A two-helix minibinder against a bacterial TNase-like protein

The binder covers a patch of a bacterial TNase-like domain-containing protein where a helix displays a phenylalanine, a leucine and a glutamate, bordered by loops and a few positively charged side chains. The binder has 64 residues, mostly in two helices. Every structure and every effect on binding described here comes from computation, not from the laboratory.

Target sequence: MNTHQGSALLAVWLGAAVMQPAFAEDISSFAFVQPDGSLQVAGDVVHLYGIYIPPTEQTCYSFIRPMPCGTRASLALEFQISGDFVHCTKKFANPDGSITASCRANGQDLSEWMLQKGWAIALPDAPFQYAALEKIARAKGIGVWGIPVDAIGR

Starting binder sequence: MTREEQHEAFSEAFSVARKIYDEVQDEYYNNGDGEKKAELAEILDRLEEQQVELLQAYKEFRAQ

In silico complex, binder last:
Amino acid sequence: MNTHQGSALLAVWLGAAVMQPAFAEDISSFAFVQPDGSLQVAGDVVHLYGIYIPPTEQTCYSFIRPMPCGTRASLALEFQISGDFVHCTKKFANPDGSITASCRANGQDLSEWMLQKGWAIALPDAPFQYAALEKIARAKGIGVWGIPVDAIGR
Amino acid sequence: MTREEQHEAFSEAFSVARKIYDEVQDEYYNNGDGEKKAELAEILDRLEEQQVELLQAYKEFRAQ
């Protein structure tokens, strides 16, 4: 006695999937942090989408002591991206020939990661979740939101 | 070691160093002010010094 096996369909053969391979403008390469907080990726200069990163030479001031916030932000980003590929999806081109992109490394979106670690500020037109991540980092007093730290220096 | 093997060794070293730093940083964040948090801050500072050294070695390797 034969059982109806459901519609096993040849729907699988619809093959519309062949349309997918060419849609993304992706760059994947090793990256290096530039002095302005951008990345050099495969010969492109890439700004991380939706965030501002303090330039490497920037110092942030507090009552207790100056904080080398640019150096700290640059170190954090450099260490996050080193030793593996950075995968960027272009959002748009900039007038100076650089691009703005969403980039991932080591399982993390780099813009979100920088916001979570307190080394970036969400831009006004960034996605809502970026502003939320910034507010959490600010409430924790980490990174550029520091704490004078405060005795502990984080 | 071949150049590819050297790159794989750097990739592994970065992976391990990131995991260690994240674990210590999470513990630091989860502790209140006091002697334990001060000890964790000192460990994080030493880990950051090691990160700088690893980055310098990697940059030299990449420049070859």

Each round makes one or two swaps in the incumbent, the best binder so far, and is judged against it.

Round 1 tries Y29D in the first helix, where the tyrosine rests against the target's K140. Is predicted binding gained or reduced? Reduced, and the variant has no reliable placement on the target. Aspartate could in principle pair with lysine, but it is short and probably cannot replace the ring's broad contact. The starting design remains the incumbent.

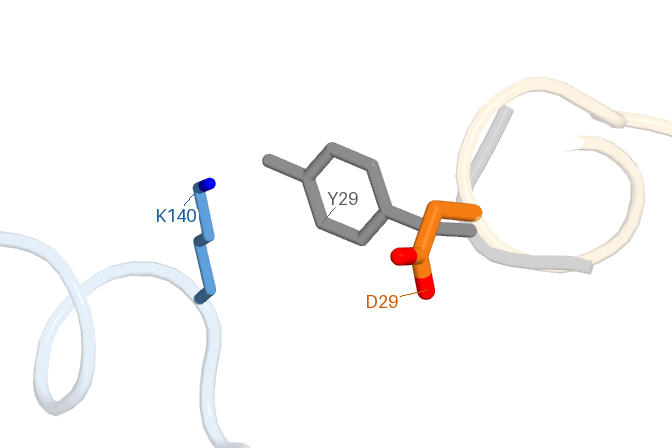
Y29D laid onto the earlier pose near target K140, with the old side chain gray, the new one orange and target residues blue. These views use one predicted model apiece and draw its polar contacts as dashes; the text follows the consensus of the predictions, so the two can differ.

Round 2 makes Q51N in the second helix, at a glutamine lying against target F79. Would you expect it to loosen the binder's hold? No, the predicted hold tightens. Asparagine still touches F79, while the binder's L54 loses its contact with that ring. The shorter amide may fit better here, though the contacts do not show why. Q51N is carried forward.

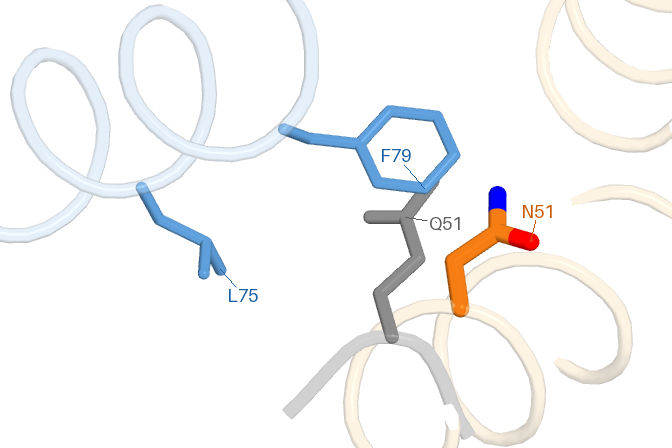
Q51N beside target L75 and F79.

Round 3 combines N30D+K59R. The binder's N30 has no lasting target contact, and its K59 forms a salt bridge with target E78. Is the pair likely to strengthen binding? Yes, an improvement is predicted. R59 keeps the bridge, the binder's H7 and S11 now nestle against target G83 as its F14 loses that contact, and its R62 gains a hydrogen bond to the backbone of target A31. Arginine's broad charged tip may suit E78, but neither swap can be credited alone, even though D30 makes no lasting contact. Both join the incumbent.

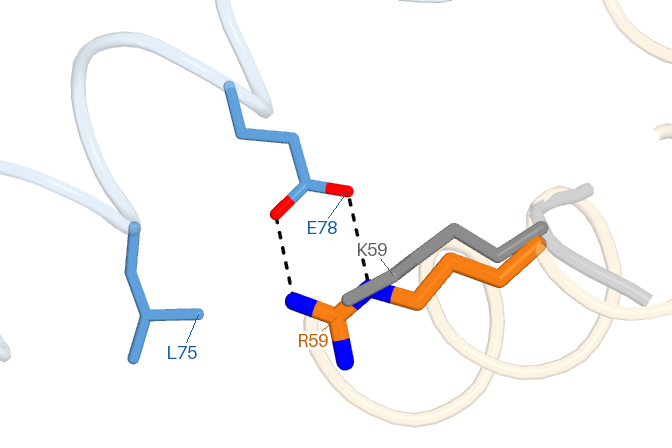
K59R beside target L75 and E78.

Round 4 brings A17H+D45E, changing an alanine against target F79 and an aspartate paired with target R154. What verdict describes the predicted consequence for binding? Decline. It is a large one, with no dependable pose, and the pair is dropped. Histidine may crowd F79 where only a methyl group sat, though the swaps are not separated here.

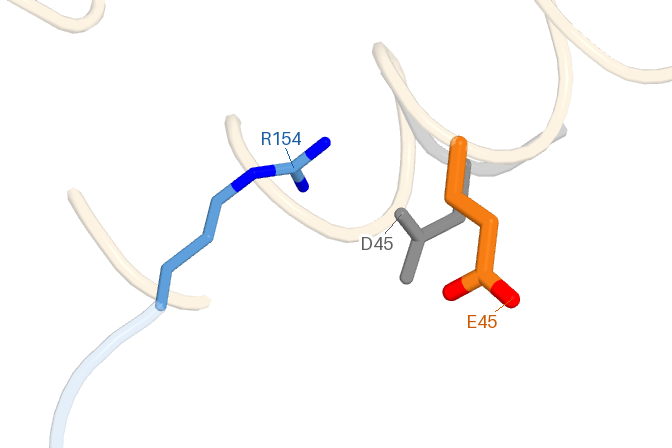
D45E laid onto the earlier pose near target R154.

Round 5 tests L54E+L55P. The binder's L54 no longer touches the target steadily, while L55 lies against target E78 and F79. Would this be a predicted gain or loss for binding? A heavy loss, with no trustworthy pose, so neither swap stays. Proline probably distorts the second helix, and the glutamate may put an unwelcome charge near a nonpolar contact.

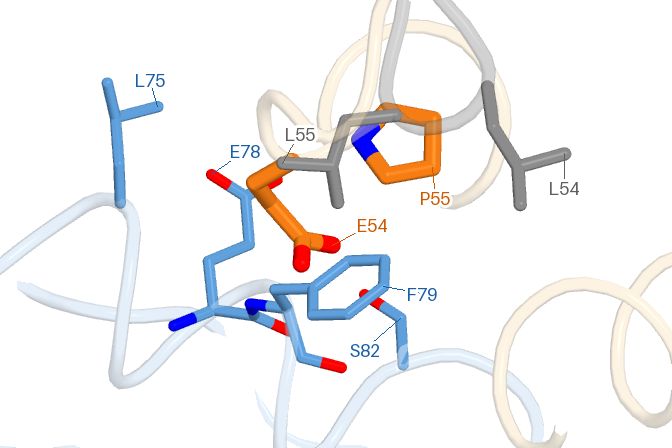
L54E+L55P laid onto the earlier pose near target L75, E78, F79 and S82.

Round 6 makes L55I alone, at the same leucine against target E78 and F79. Does it leave predicted binding unchanged? No, binding drops sharply. Isoleucine touches both residues, but the binder shifts on the target. Branching closer to the backbone may alter the fit in this particular sequence. The incumbent stands.

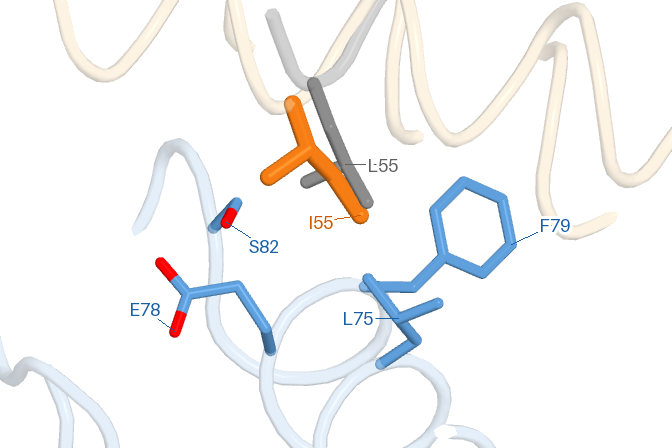
L55I beside target L75, E78, F79 and S82.

Round 7 pairs D45E+Y58K. The binder's D45 bridges to target R154, and Y58 covers target S82 and G83 while hydrogen bonding to the G83 backbone. Is binding gained or reduced in the prediction? Greatly reduced, with no settled pose, and the pair is discarded. Glycine leaves its backbone exposed, and a flexible lysine probably covers it less well than a flat ring, though D45E may contribute.

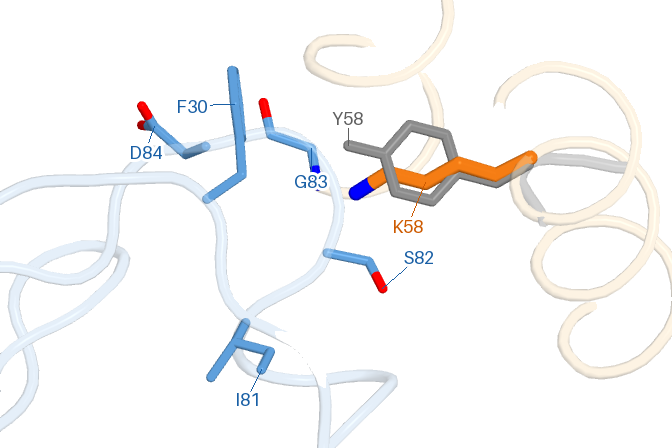
Y58K laid onto the earlier pose near target F30, S82 and G83.

Round 8 tries H7Y+L44Q, where the histidine touches target F30 and G83 and the leucine only grazes target R154. Would you expect the hold to loosen? Yes, it is predicted to loosen greatly, and no reliable pose emerges. Tyrosine may be too bulky for its space, or losing the leucine may unsettle the binder's own core. Neither swap is kept.

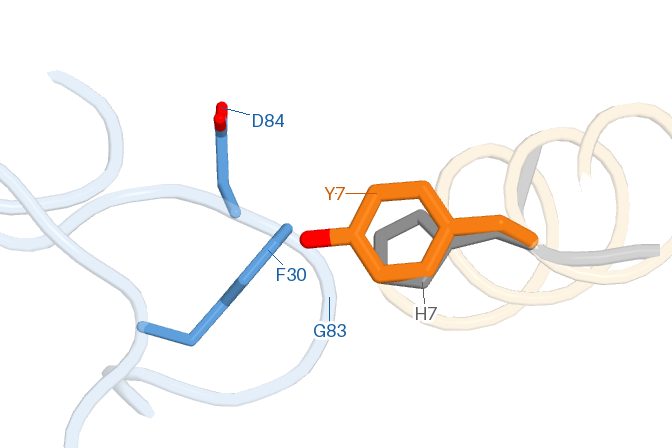
H7Y laid onto the earlier pose near target F30, G83 and D84.

Round 9 makes N31G in the loop between the binder's helices, at a residue with no lasting target contact. Is it likely to strengthen binding? No, it probably weakens it. Glycine makes no steady contact either, so the interface offers no explanation, although a floppier loop is one possibility. N31 stays.

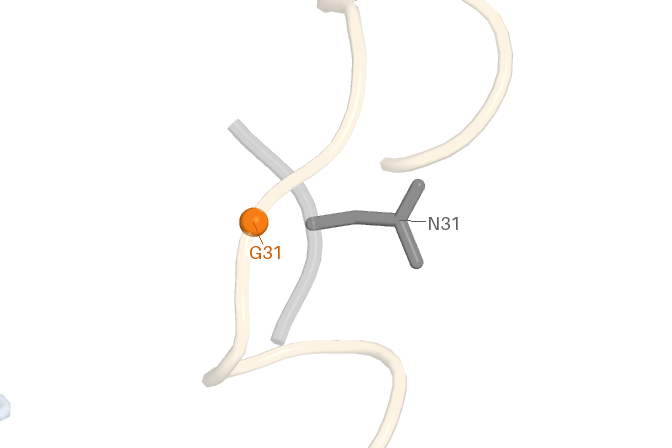
N31G, with no target residue close enough to be drawn.

Round 10 combines F14K+D45G, replacing a ring set against target F79 and S82 and the aspartate that pairs with target R154. What is the predicted effect on binding? Decline. The fall is steep, the pose is uncertain, and the pair is dropped. Lysine brings charge to an aromatic contact and glycine tends to destabilize helices, so either could be responsible.

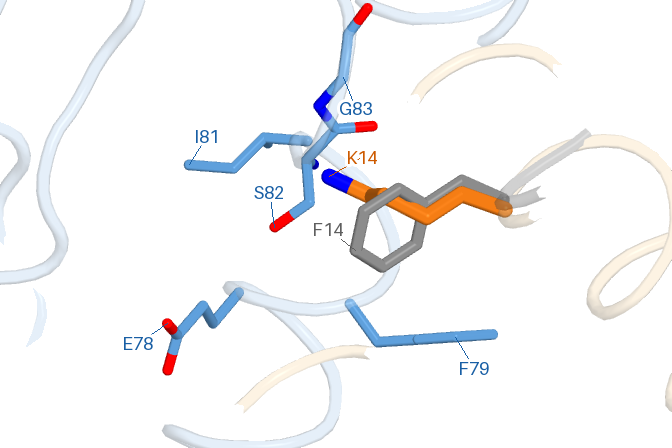
F14K laid onto the earlier pose near target E78, F79, S82 and G83.

Round 11 tests F14H+R18N. The binder's F14 meets target F79 and S82. Its R18 hydrogen bonds to their backbones and to target N106, and lies along target F79, Q80 and N106. Would binding be expected to gain or lose? It is expected to lose, by a wide margin. The binder adopts a different pose, with H14 against target L75 and F79 and N18 hydrogen bonded to target R72. Asparagine probably cannot span the arginine's partners, and histidine is more polar than phenylalanine. The incumbent stands.

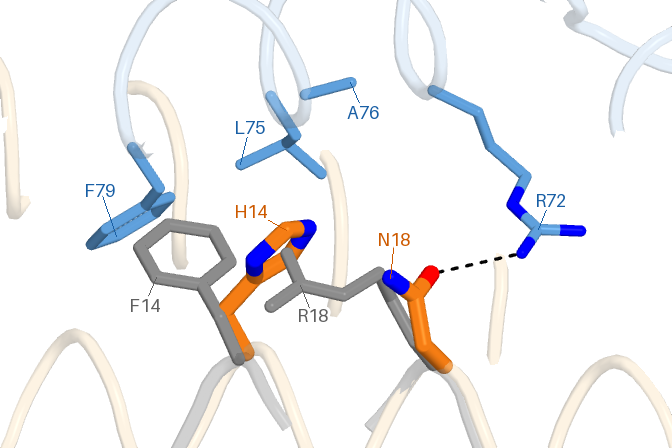
F14H+R18N, with the old binder laid onto the new pose near target R72, L75, A76 and F79.

Round 12 makes F14L+Y58Q, at the ring against target F79 and S82 and the ring over target S82 and G83. Is predicted binding left unchanged? No, it falls a long way, with no dependable pose. Removing both rings probably leaves this stretch of the target poorly covered, though their shares are unknown. Both rings stay.

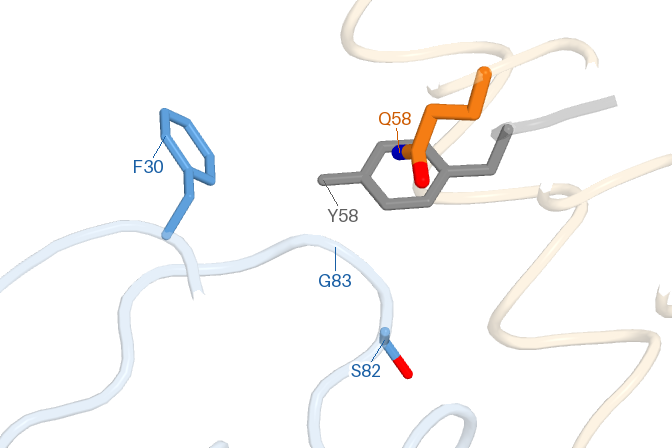
Y58Q beside target F30, S82 and G83.

Round 13 tries Q25Y, at a glutamine hydrogen bonded to target K117. Is predicted binding gained or reduced? Much reduced. The tyrosine leans on target I142 and the bond to K117 is gone, suggesting that the new nonpolar contact does not repay the lost polar one. Q25 is retained.

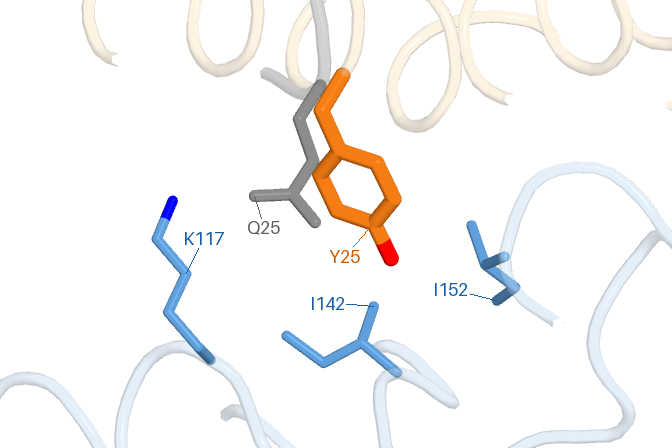
Q25Y beside target K117, I142 and I152.

Round 14 makes R18K, at the arginine that bonds to target N106 and the backbone of target F79 and S82. Would you expect a looser hold? Yes, the modelled hold is far looser, with no reliable pose, and the swap is dropped. Charge alone appears insufficient. Arginine's forked tip can donate hydrogen bonds across a span that neither lysine nor asparagine matches.

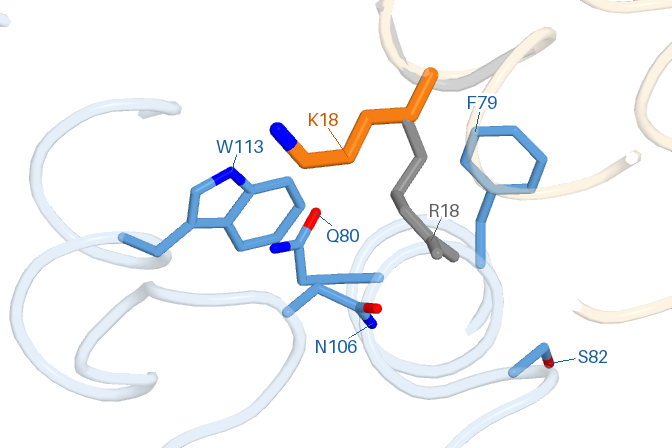
R18K laid onto the earlier pose near target F79, Q80, S82 and N106.

Round 15 tests L55K, at the leucine against target E78 and F79. Is stronger binding likely? No, the prediction is much weaker binding and an uncertain pose. Although E78 offers an opposite charge, this position probably needs nonpolar bulk beside F79. The incumbent is unchanged.

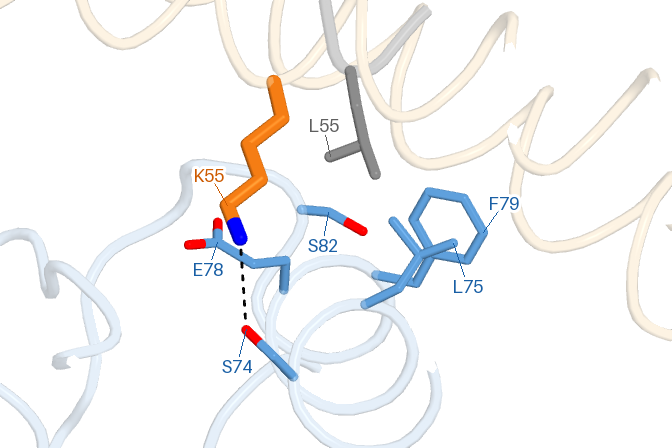
L55K beside target L75, E78, F79 and S82.

Round 16 pairs F14V+D22E, changing the ring against target F79 and S82 and an aspartate salt-bridged to target K117. Which verdict sums up the predicted effect on binding? Decline. It is severe, no settled pose appears, and the pair is discarded. Valine may leave a gap beside F79, while the longer acid may misalign the bridge.

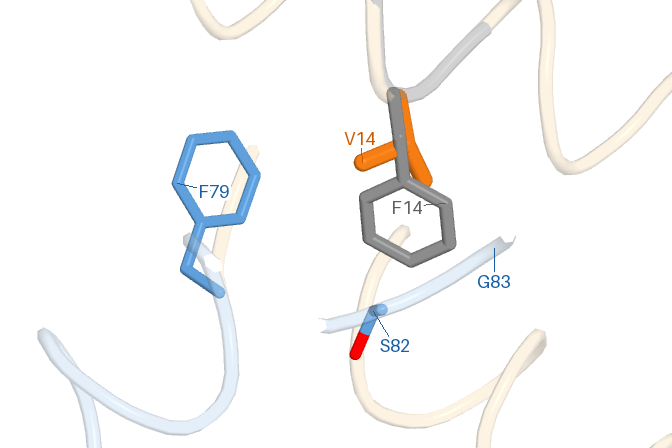
F14V laid onto the earlier pose near target F79, S82 and G83.

Round 17 combines D45E+L55I, at the aspartate bridged to target R154 and the leucine against target E78 and F79. Would it be a predicted gain or loss for binding? A gain. I55 keeps both contacts, while E45 has no steady target partner. Since L55I alone fares badly, its effect appears to depend on position 45. Releasing the R154 bridge may let the helix settle around the isoleucine, but the contacts do not establish that, and D45E is never tested alone. Both swaps enter the incumbent.

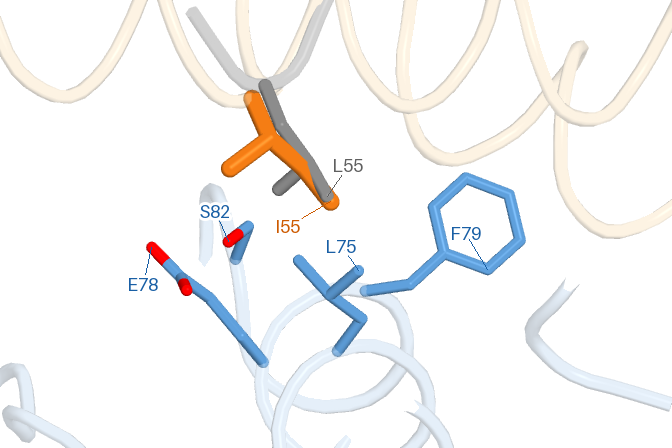
L55I beside target L75, E78, F79 and S82.

Round 18 makes H7Q+D33G. The histidine touches target F30 and G83, and the aspartate, in the binder's loop, has no lasting contact. Does this leave predicted binding unchanged? Yes, about the same. Q7 still meets target F30 and hydrogen bonds to the G83 backbone, while G33 makes no steady contact. The binder's R62 picks up target F30 but loses its bond to target A31, and its S11 no longer nestles against G83. These changes may cancel out, and the incumbent stays.

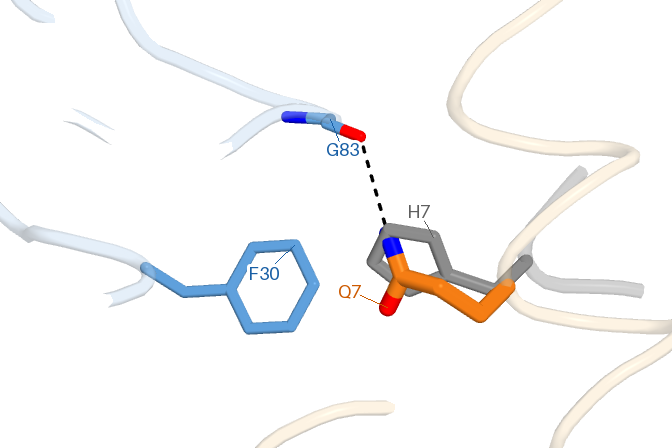
H7Q beside target F30 and G83.

Round 19 tries R59W, at the arginine paired with target E78. Is binding predicted to be gained or reduced? Sharply reduced, with no trustworthy pose, so R59 stays. Tryptophan is bulky and uncharged, and it cannot form the salt bridge that both lysine and arginine make here.

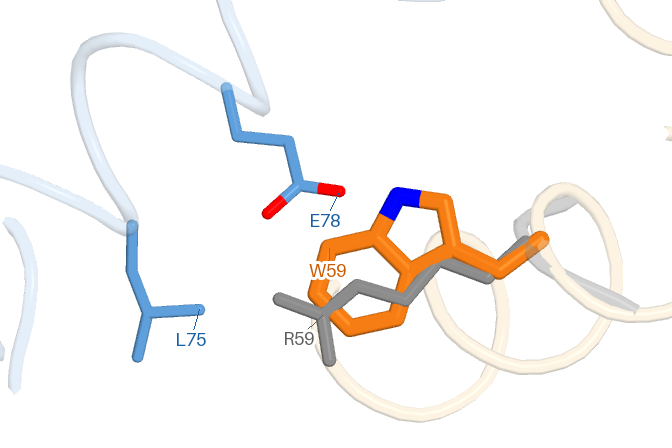
R59W laid onto the earlier pose near target L75 and E78.

The best design overall is the one from round 17, carrying N30D+D45E+Q51N+L55I+K59R. Its predicted binding is far better than the starting design's, and its interface is modelled with confidence.

Final binder sequence: MTREEQHEAFSEAFSVARKIYDEVQDEYYDNGDGEKKAELAEILERLEEQNVELIQAYREFRAQ

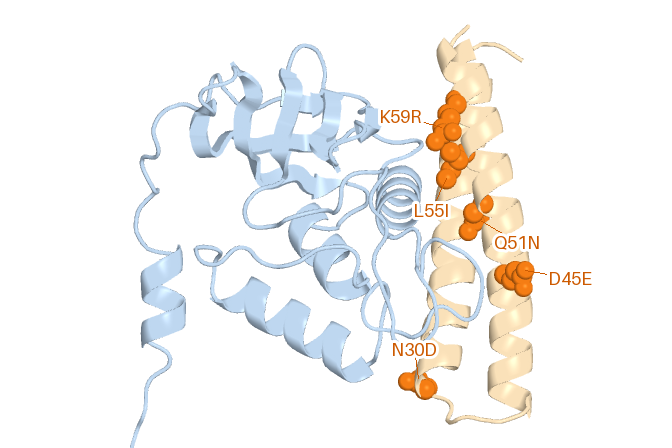
The final complex, with the target pale blue, the binder pale orange and side chains that differ from the start as orange spheres.

What does this target want from a binder? The predictions favor close packing around its F79, supplied by the binder's F14, a small A17, a short N51 and a nonpolar residue at 55, where isoleucine helps only alongside E45. They favor arginine at 18 to reach the target's backbone and N106, and tyrosine at 58 over target S82 and G83. The support for F14, A17 and Y58 comes only from paired swaps.

Around that center, the predictions favor a positive residue at binder position 59 for target E78, the binder's D22 and Q25 facing target K117, and a ring at 29, which ends up against target I142. Binder position 7 appears to accept histidine or glutamine. The binder's S11, E48 and R62 add hydrogen bonds to the backbone of target G83, I152 and A31, respectively, though none is varied. The predictions argue against lysine at 18 or 55, proline within the second helix, bulky rings at 25 or 59 and glycine at 31, and against assuming that a conservative swap will behave the same way in every sequence.